Side-chain recognition between a nanobody and a DUF2190 protein

The target is a DUF2190 domain-containing protein from Pseudomonadota, possibly represented here by a single domain. The binder is a nanobody, and both chains are numbered sequentially, with no antibody scheme.

Target sequence: MRNHGLVKTFFAAAAFEGYRIVKFGADDDTVALATAPADKSLGVVDMLGASAAGVSCDIVLTGIAEVEYGGPVTRNDDLTADAQGRAVVAASGNRIIGKAMATGVLGDIGSVLLDRGVAA

Starting binder: QVQLQESGGGLVQAGGSLRLSCAASAAVSSLAAMGWYRQAPGKERAAAAAAYSDGYTRAADSVKGRFTISRDNAKNTVYLQMNSLKPEDTAVYYCAALGRSPPRRLYWGQGTQVTVSS

Structure prediction before any mutation:
């Protein structure tokens, strides 16, 4: 399911696959892969990802984005980033990228309602 | 399950154009996204262009302005119009689609060869 609100073009700090969670890089217009639940996740890169550092990439910032799951996810779970920028169920205290809109398993391209916060 | 069939590849001189087609077994409007990927000799497969169910389209920087992805829902077909072709565009071009229903994975076509001679 996809219903993007705001999508903005950024420049990639490194290569990464599509449908991954990103955070700010070193500059206001640069993003890097989010790799940990503590990362202040910004959004999710579209299907194209980034093929190299310095290329442009589109980041979904609001609405419902497609995101690769890094493990089992149940609808309504709070989601955070794993080491590969995939969405996994957040533990208490983790940063949240949003709420799961679809149940799925490792490797599925799932769905997240972007709603940044901290898991209770 | 979605089945994808590419066509339209071939040999073309630099500066020329080709139009690739990808026929889908499911209605194109029922797919969350469709895209074109390419794999040049000795390189990893890379995304070239994407079309989303909301009508948004995008092309990678390396082909922006030269490649245009489009959809024909009546024919269940997605196209890649490739203009101003360069030798570095030589690759196998794959159609990919993301379904809306489980399993939510990318489905791939078998690929079509594009060769651009200098």
């Amino acid at each position: 399911m996809r219903n993007h609100g705001l999508v903005k073009t950024f420049f990639a700090a490194a290569a990464f696959e599509g449908y991954r969670i990103v955070k700010f890089g070193a500059d206001d217009d640069t993003v890097a892969l989010a790799t940990a639940p503590a990362d202040k996740s910004l959004g999710v890169v579209d299907m194209l990802g980034a093929s190299a550092a310095g290329v442009s990439c589109d980041i979904v910032l609001t609405g419902i984005a497609e995101v690769e799951y890094g493990g089992p996810v149940t609808r309504n779970d709070d989601l955070t980033a794993d080491a590969q920028g995939r969405a996994v169920v957040a533990a208490s205290g983790n940063r949240i990228i949003g709420k799961a809109m679809a149940t799925g398993v490792l490797g599925d391209i799932g769905s997240v309602l972007l709603d940044r916060g901290v898991a209770a | 399950q979605v089945q994808l069939q590419e066509s339209g590849g071939g040999l073309v001189q630099a500066g020329g154009s080709l139009r690739l087609s990808c026929a889908a077994s499911a209605a194109v409007s029922s797919l969350a996204a469709m895209g074109w990927y390419r794999q040049a000799p000795g390189k990893e497969r890379a995304a070239a262009a994407a079309a989303y169910s909301d009508g948004y389209t995008r092309a990678a920087d390396s082909v922006k302005g030269r490649f245009t992805i489009s959809r024909d829902n009546a024919k269940n077909t997605v196209y890649l119009q490739m203009n101003s072709l360069k030798p570095e565009d030589t690759a196998v071009y794959y159609c990919a689609a993301l379904g809306r229903s489980p399993p939510r994975r990318l489905y791939w076509g078998q690929g079509t060869q594009v060769t651009v001679s200098s």

The target's site spans strands and loops, mixing nonpolar M47, L48 and I109 with aromatic Y19, basic R2 and acidic D46, D58, E66 and D108. The starting binder meets the region around M47 with its framework and CDR2, and the region around I109 with CDR3. All structures and effects on binding described here are computed predictions, not measurements.

Trial 1 makes the replacement R58Q in CDR2, and the binder is predicted to bind far worse than the starting design. Its arginine forms salt bridges with target D46 and D58 and lies against L48, C57 and D58. With glutamine, the binder cannot be placed reliably, probably because a shorter, neutral side chain cannot pair with the two acids.

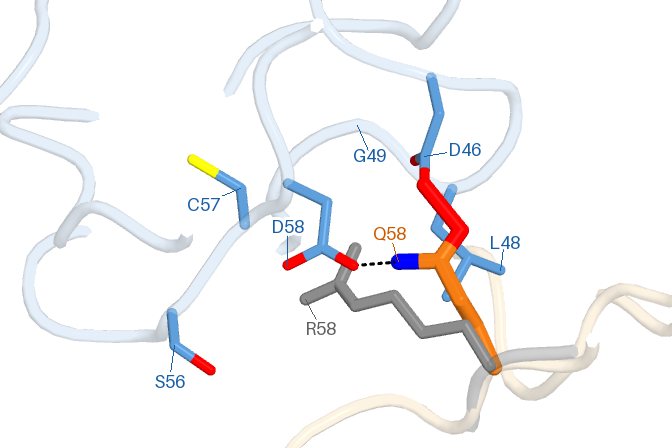
R58Q near target D46, L48 and D58, with the old side chain gray, the new one orange and target residues blue. Here and below, any dashes link polar atoms that lie close in one sampled model; the discussion ignores those that don't recur across predictions.

If L98H+R100W is built into CDR3, as in trial 2, the target is expected to find the binder a far tighter partner. Binder L98 rests on target E66 and I109, whereas histidine rests on Y19 and I109 and hydrogen-bonds to Y19. Binder R100 has no lasting contact, whereas tryptophan reaches target M1. Either the new hydrogen bond or the pairing of a broad ring with methionine could contribute. The pair is carried forward in the best design so far.

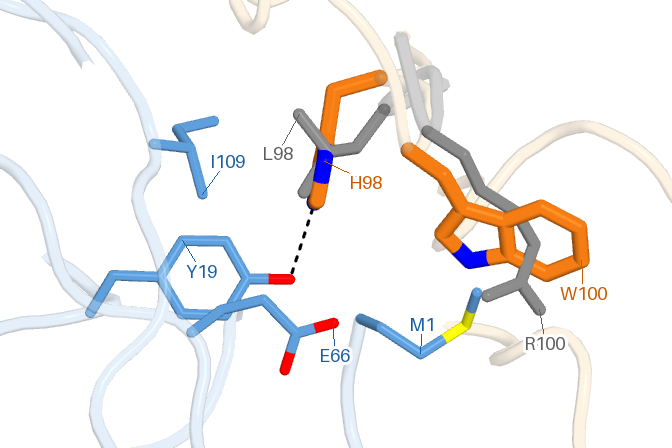
L98H+R100W with target M1, Y19, E66 and I109.

Carrying D54A+R105Y in trial 3, the binder is predicted to attach far less firmly. Its D54, in CDR2, forms a salt bridge with target R2. Its R105, in CDR3, forms another with target D108, touches G107 and hydrogen-bonds to the L106 backbone. The variant yields no dependable complex. Losing two charge pairs is a plausible cause, though their shares cannot be separated.

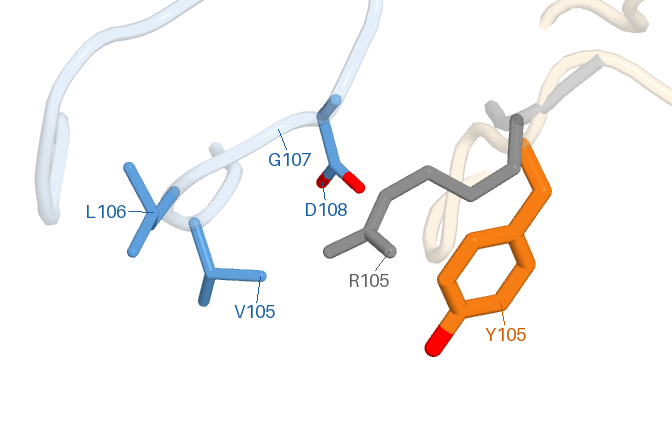
R105Y beside target L106, G107 and D108.

In trial 4, R104W seems to diminish predicted affinity sharply. This CDR3 arginine leans on target D108 while its backbone hydrogen-bonds to that of I109. Tryptophan keeps both interactions and adds packing against I109, although binder Y37 loses touch with target M47. The contacts do not readily explain so large a loss; a positive charge may simply suit the surroundings of D108.

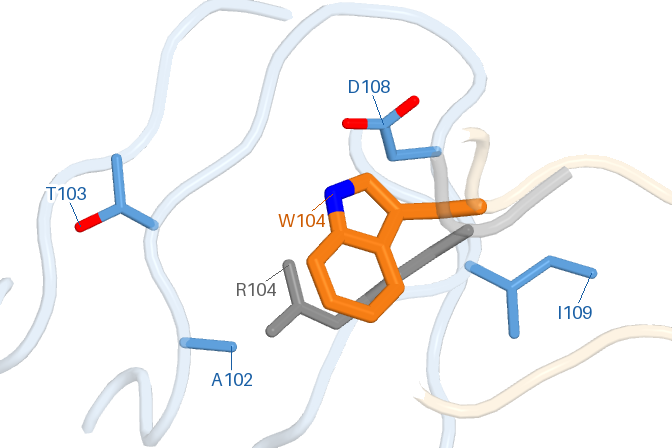
R104W beside target T103, D108 and I109.

Trial 5 introduces Y52P+R104Y, which makes computed binding far worse. Binder Y52, in CDR2, lies against target R2 and M47 and hydrogen-bonds to the M47 backbone, while binder R104 adjoins target D108. The variant's placement is uncertain. Proline removes the aromatic ring and hydroxyl and may distort CDR2, and position 104 again loses its charge, so either replacement could be responsible.

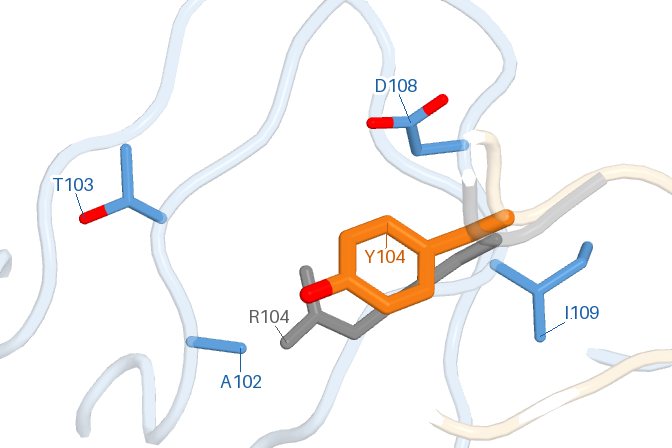
R104Y beside target T103, D108 and I109.

With G35S+Y56F in trial 6, the target is predicted to find the binder a much looser partner. Binder G35, in CDR1, only grazes target M47, whereas serine presses against it. In CDR2, phenylalanine lacks the hydroxyl that bonds Y56 to target D58, and it rests on R2 instead. Binder H98 switches its hydrogen bond from target Y19 to E66, and binder Y37 and A50 lose contact with M47 and L48, respectively. Both crowding and the missing hydroxyl may matter.

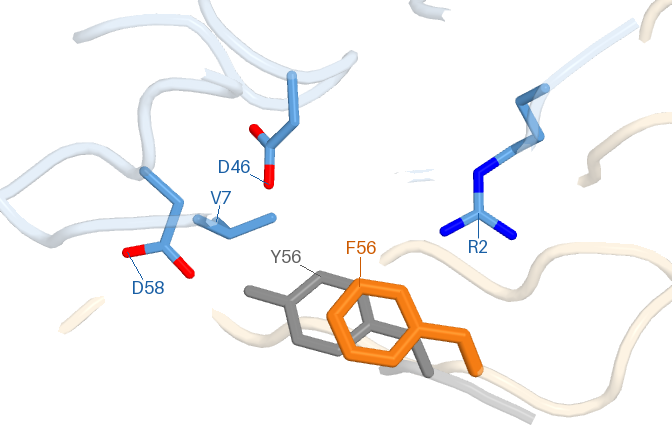
Y56F among target R2, V7, D46 and D58.

Carrying H98Q in trial 7, the binder is expected to hold the target much less firmly. Histidine packs against target Y19 and I109 and bonds to Y19, but glutamine gives no trustworthy bound arrangement. Since glutamine can also form hydrogen bonds, the shape of the ring probably matters along with its polarity.

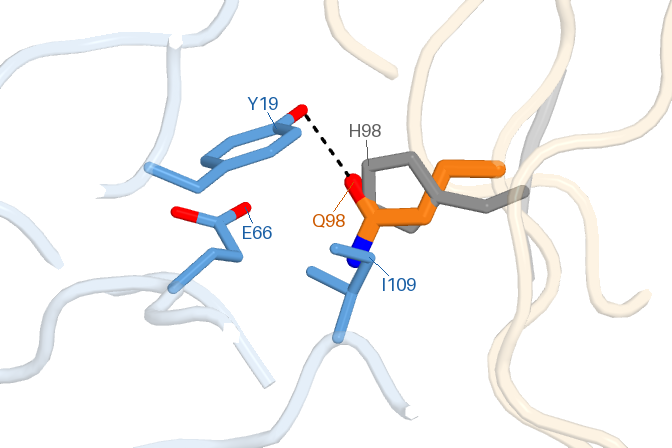
H98Q with target Y19, E66 and I109.

In trial 8, A50V appears to enhance predicted affinity. Alanine and valine at this CDR2 position both sit against target M47 and L48. The partners are unchanged, so the likely benefit is that two extra methyl groups fill the nonpolar space more completely. V50 joins H98 and W100 in the best design so far.

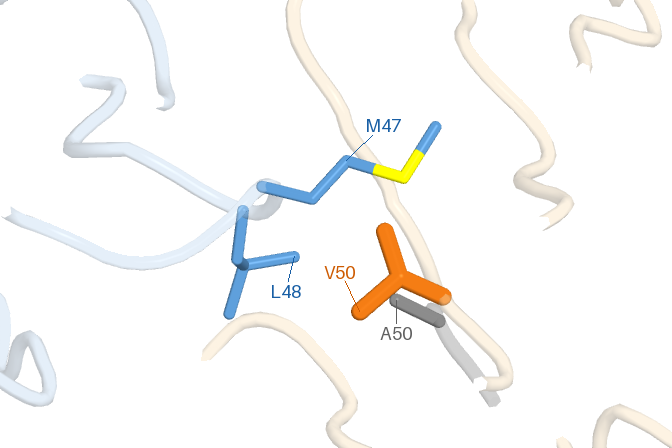
A50V against target M47 and L48.

Trial 9 tests R105N, which makes predicted binding worse. Arginine supplies the salt bridge to target D108, the contact with G107 and the bond to the L106 backbone, whereas asparagine merely brushes D108. Neighbouring binder R104 also loses a hydrogen bond to the backbone of target T103. Reach and positive charge both seem useful here.

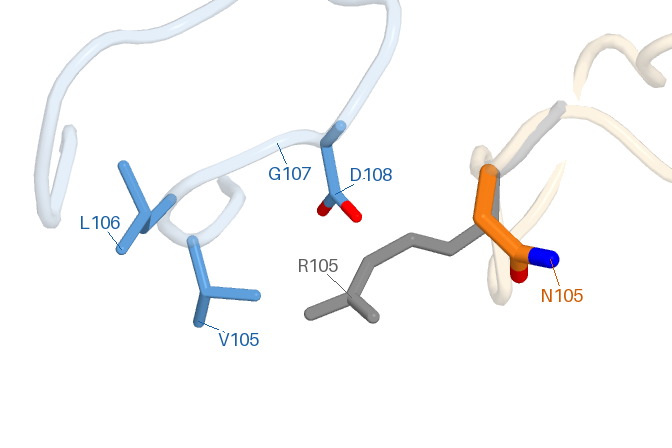
R105N beside target L106, G107 and D108.

If G35R is introduced, as in trial 10, the binder is computed to be a far looser partner. Glycine lies just within reach of target M47, and with arginine no convincing complex emerges. A long, charged side chain probably has too little room beside this methionine.

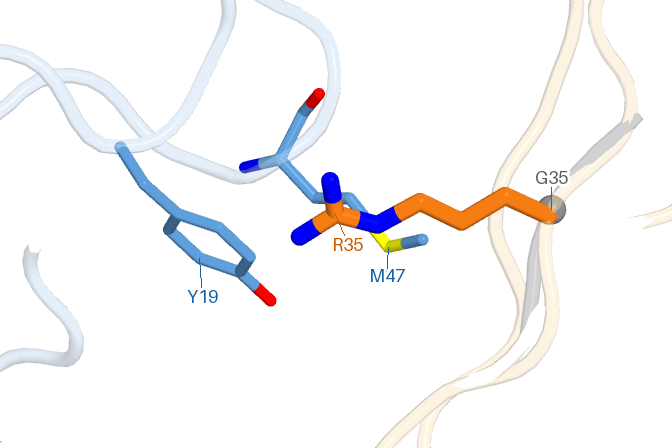
G35R near target Y19 and M47, with the variant laid onto the earlier design's pose.

With V50A+Y52N in trial 11, the modelled binder attaches far less firmly. Alanine still meets target M47 and L48 but undoes the gain of trial 8. Binder Y52 at this stage packs against target R2 and Y19 and bonds to the M47 backbone, whereas asparagine only skims H4. The salt bridge from binder D54 to target R2 also disappears, suggesting that the tyrosine helps organize this patch.

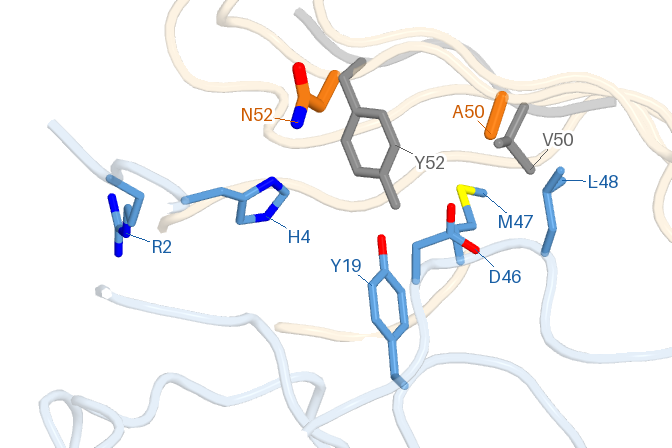
V50A+Y52N with target R2, H4, Y19, M47 and L48.

In trial 12, H98V seems to reduce computed affinity greatly. Valine still touches target Y19 and I109 but cannot make the hydrogen bond to Y19. Binder R104 also loses its packing against target D108 and I109 and its bond to T103. Nonpolar contact alone appears insufficient at position 98, where histidine may also help position CDR3.

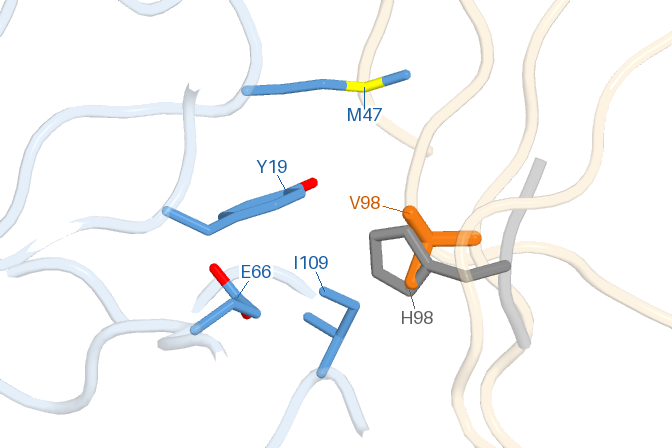
H98V with target Y19, M47, E66 and I109.

Trial 13 brings in G35D, and the binder is predicted to bind far worse. Glycine's faint contact with target M47 gives way to a complex too uncertain to interpret. As both an acid and a base fare badly here, the likely difficulty is added bulk or buried charge of either sign.

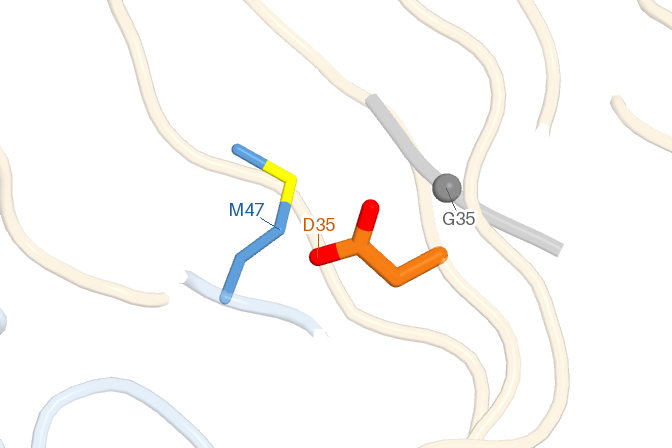
G35D beside target M47.

Given H98P+W100R in trial 14, the target is expected to find the binder a much weaker partner. Proline trades histidine's hydrogen bond and packing for marginal contact with target Y19, M47 and E66. Binder W100 lies against target M1 and R2, while arginine finds no steady partner. New hydrogen bonds from binder Y37 to the target's M47 backbone and from binder Y52 to target D46 apparently cannot offset the combined loss.

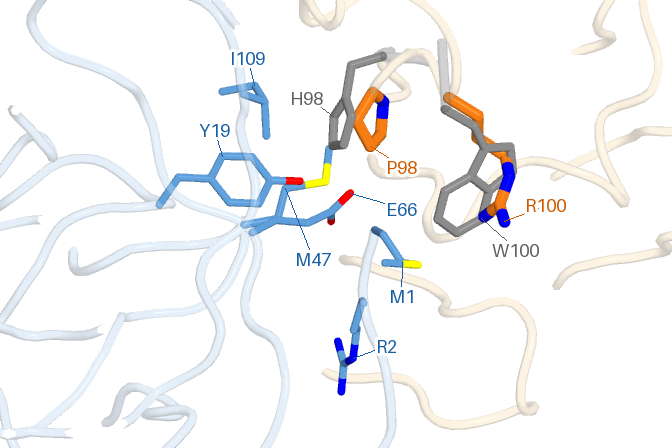
H98P+W100R with target M1, R2, Y19 and I109.

Carrying R58M in trial 15, the binder is predicted to attach less firmly. Methionine preserves arginine's packing against target L48 and D58 but gives up the salt bridges to D46 and D58. Taken with the glutamine result, this suggests that arginine contributes through both its nonpolar stem and its charged tip.

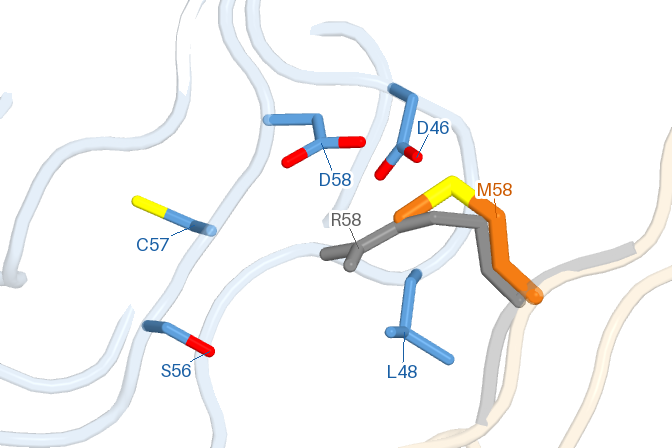
R58M near target D46, L48 and D58.

In trial 16, M34Y seems to raise predicted affinity. Both residues at this CDR1 position scarcely reach target M47, and the contact gained lies elsewhere, between binder Y56 and target R2. Direct contacts do not explain the improvement, which may reflect a shift within the binder. The replacement is kept.

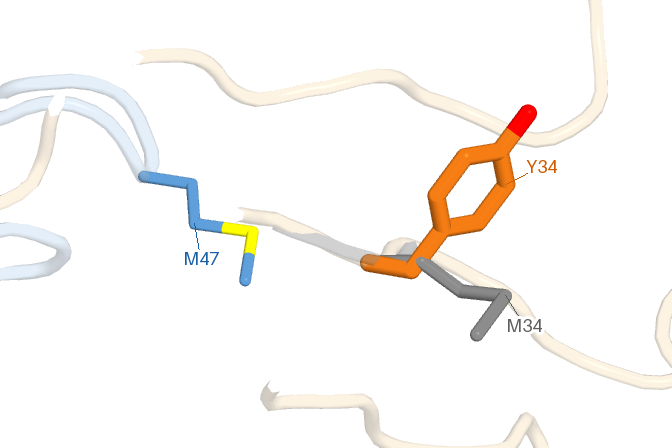
M34Y near target M47.

The best design overall carries M34Y+A50V+L98H+R100W. It is predicted to bind far better than the starting design, and its interface is modelled with confidence.

Final binder: QVQLQESGGGLVQAGGSLRLSCAASAAVSSLAAYGWYRQAPGKERAAAAVAYSDGYTRAADSVKGRFTISRDNAKNTVYLQMNSLKPEDTAVYYCAAHGWSPPRRLYWGQGTQVTVSS

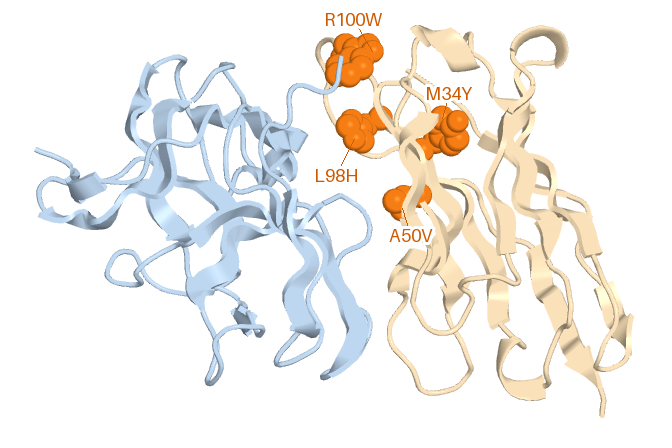
The final complex, with the target pale blue, the binder pale orange and side chains that differ from the start as orange spheres.

The predictions favor a binder that covers target M47 and L48 with snug nonpolar contacts, from V50 together with framework Y37 and A47. Around this patch they favor complementary charges, with binder R58 facing target D46 and D58, binder R105 facing D108, and arginine retained at 104. They prefer histidine at 98, which both packs against and bonds to target Y19, and tyrosine at 34, probably for an indirect reason. Binder Y52, D54, Y56 and W100 also look worth keeping, although each is changed only alongside another residue. The changes to avoid are bulk or charge at binder position 35, neutral residues at 58 and 105, aromatic rings at 104, and replacements at 98 that offer only packing or only polarity.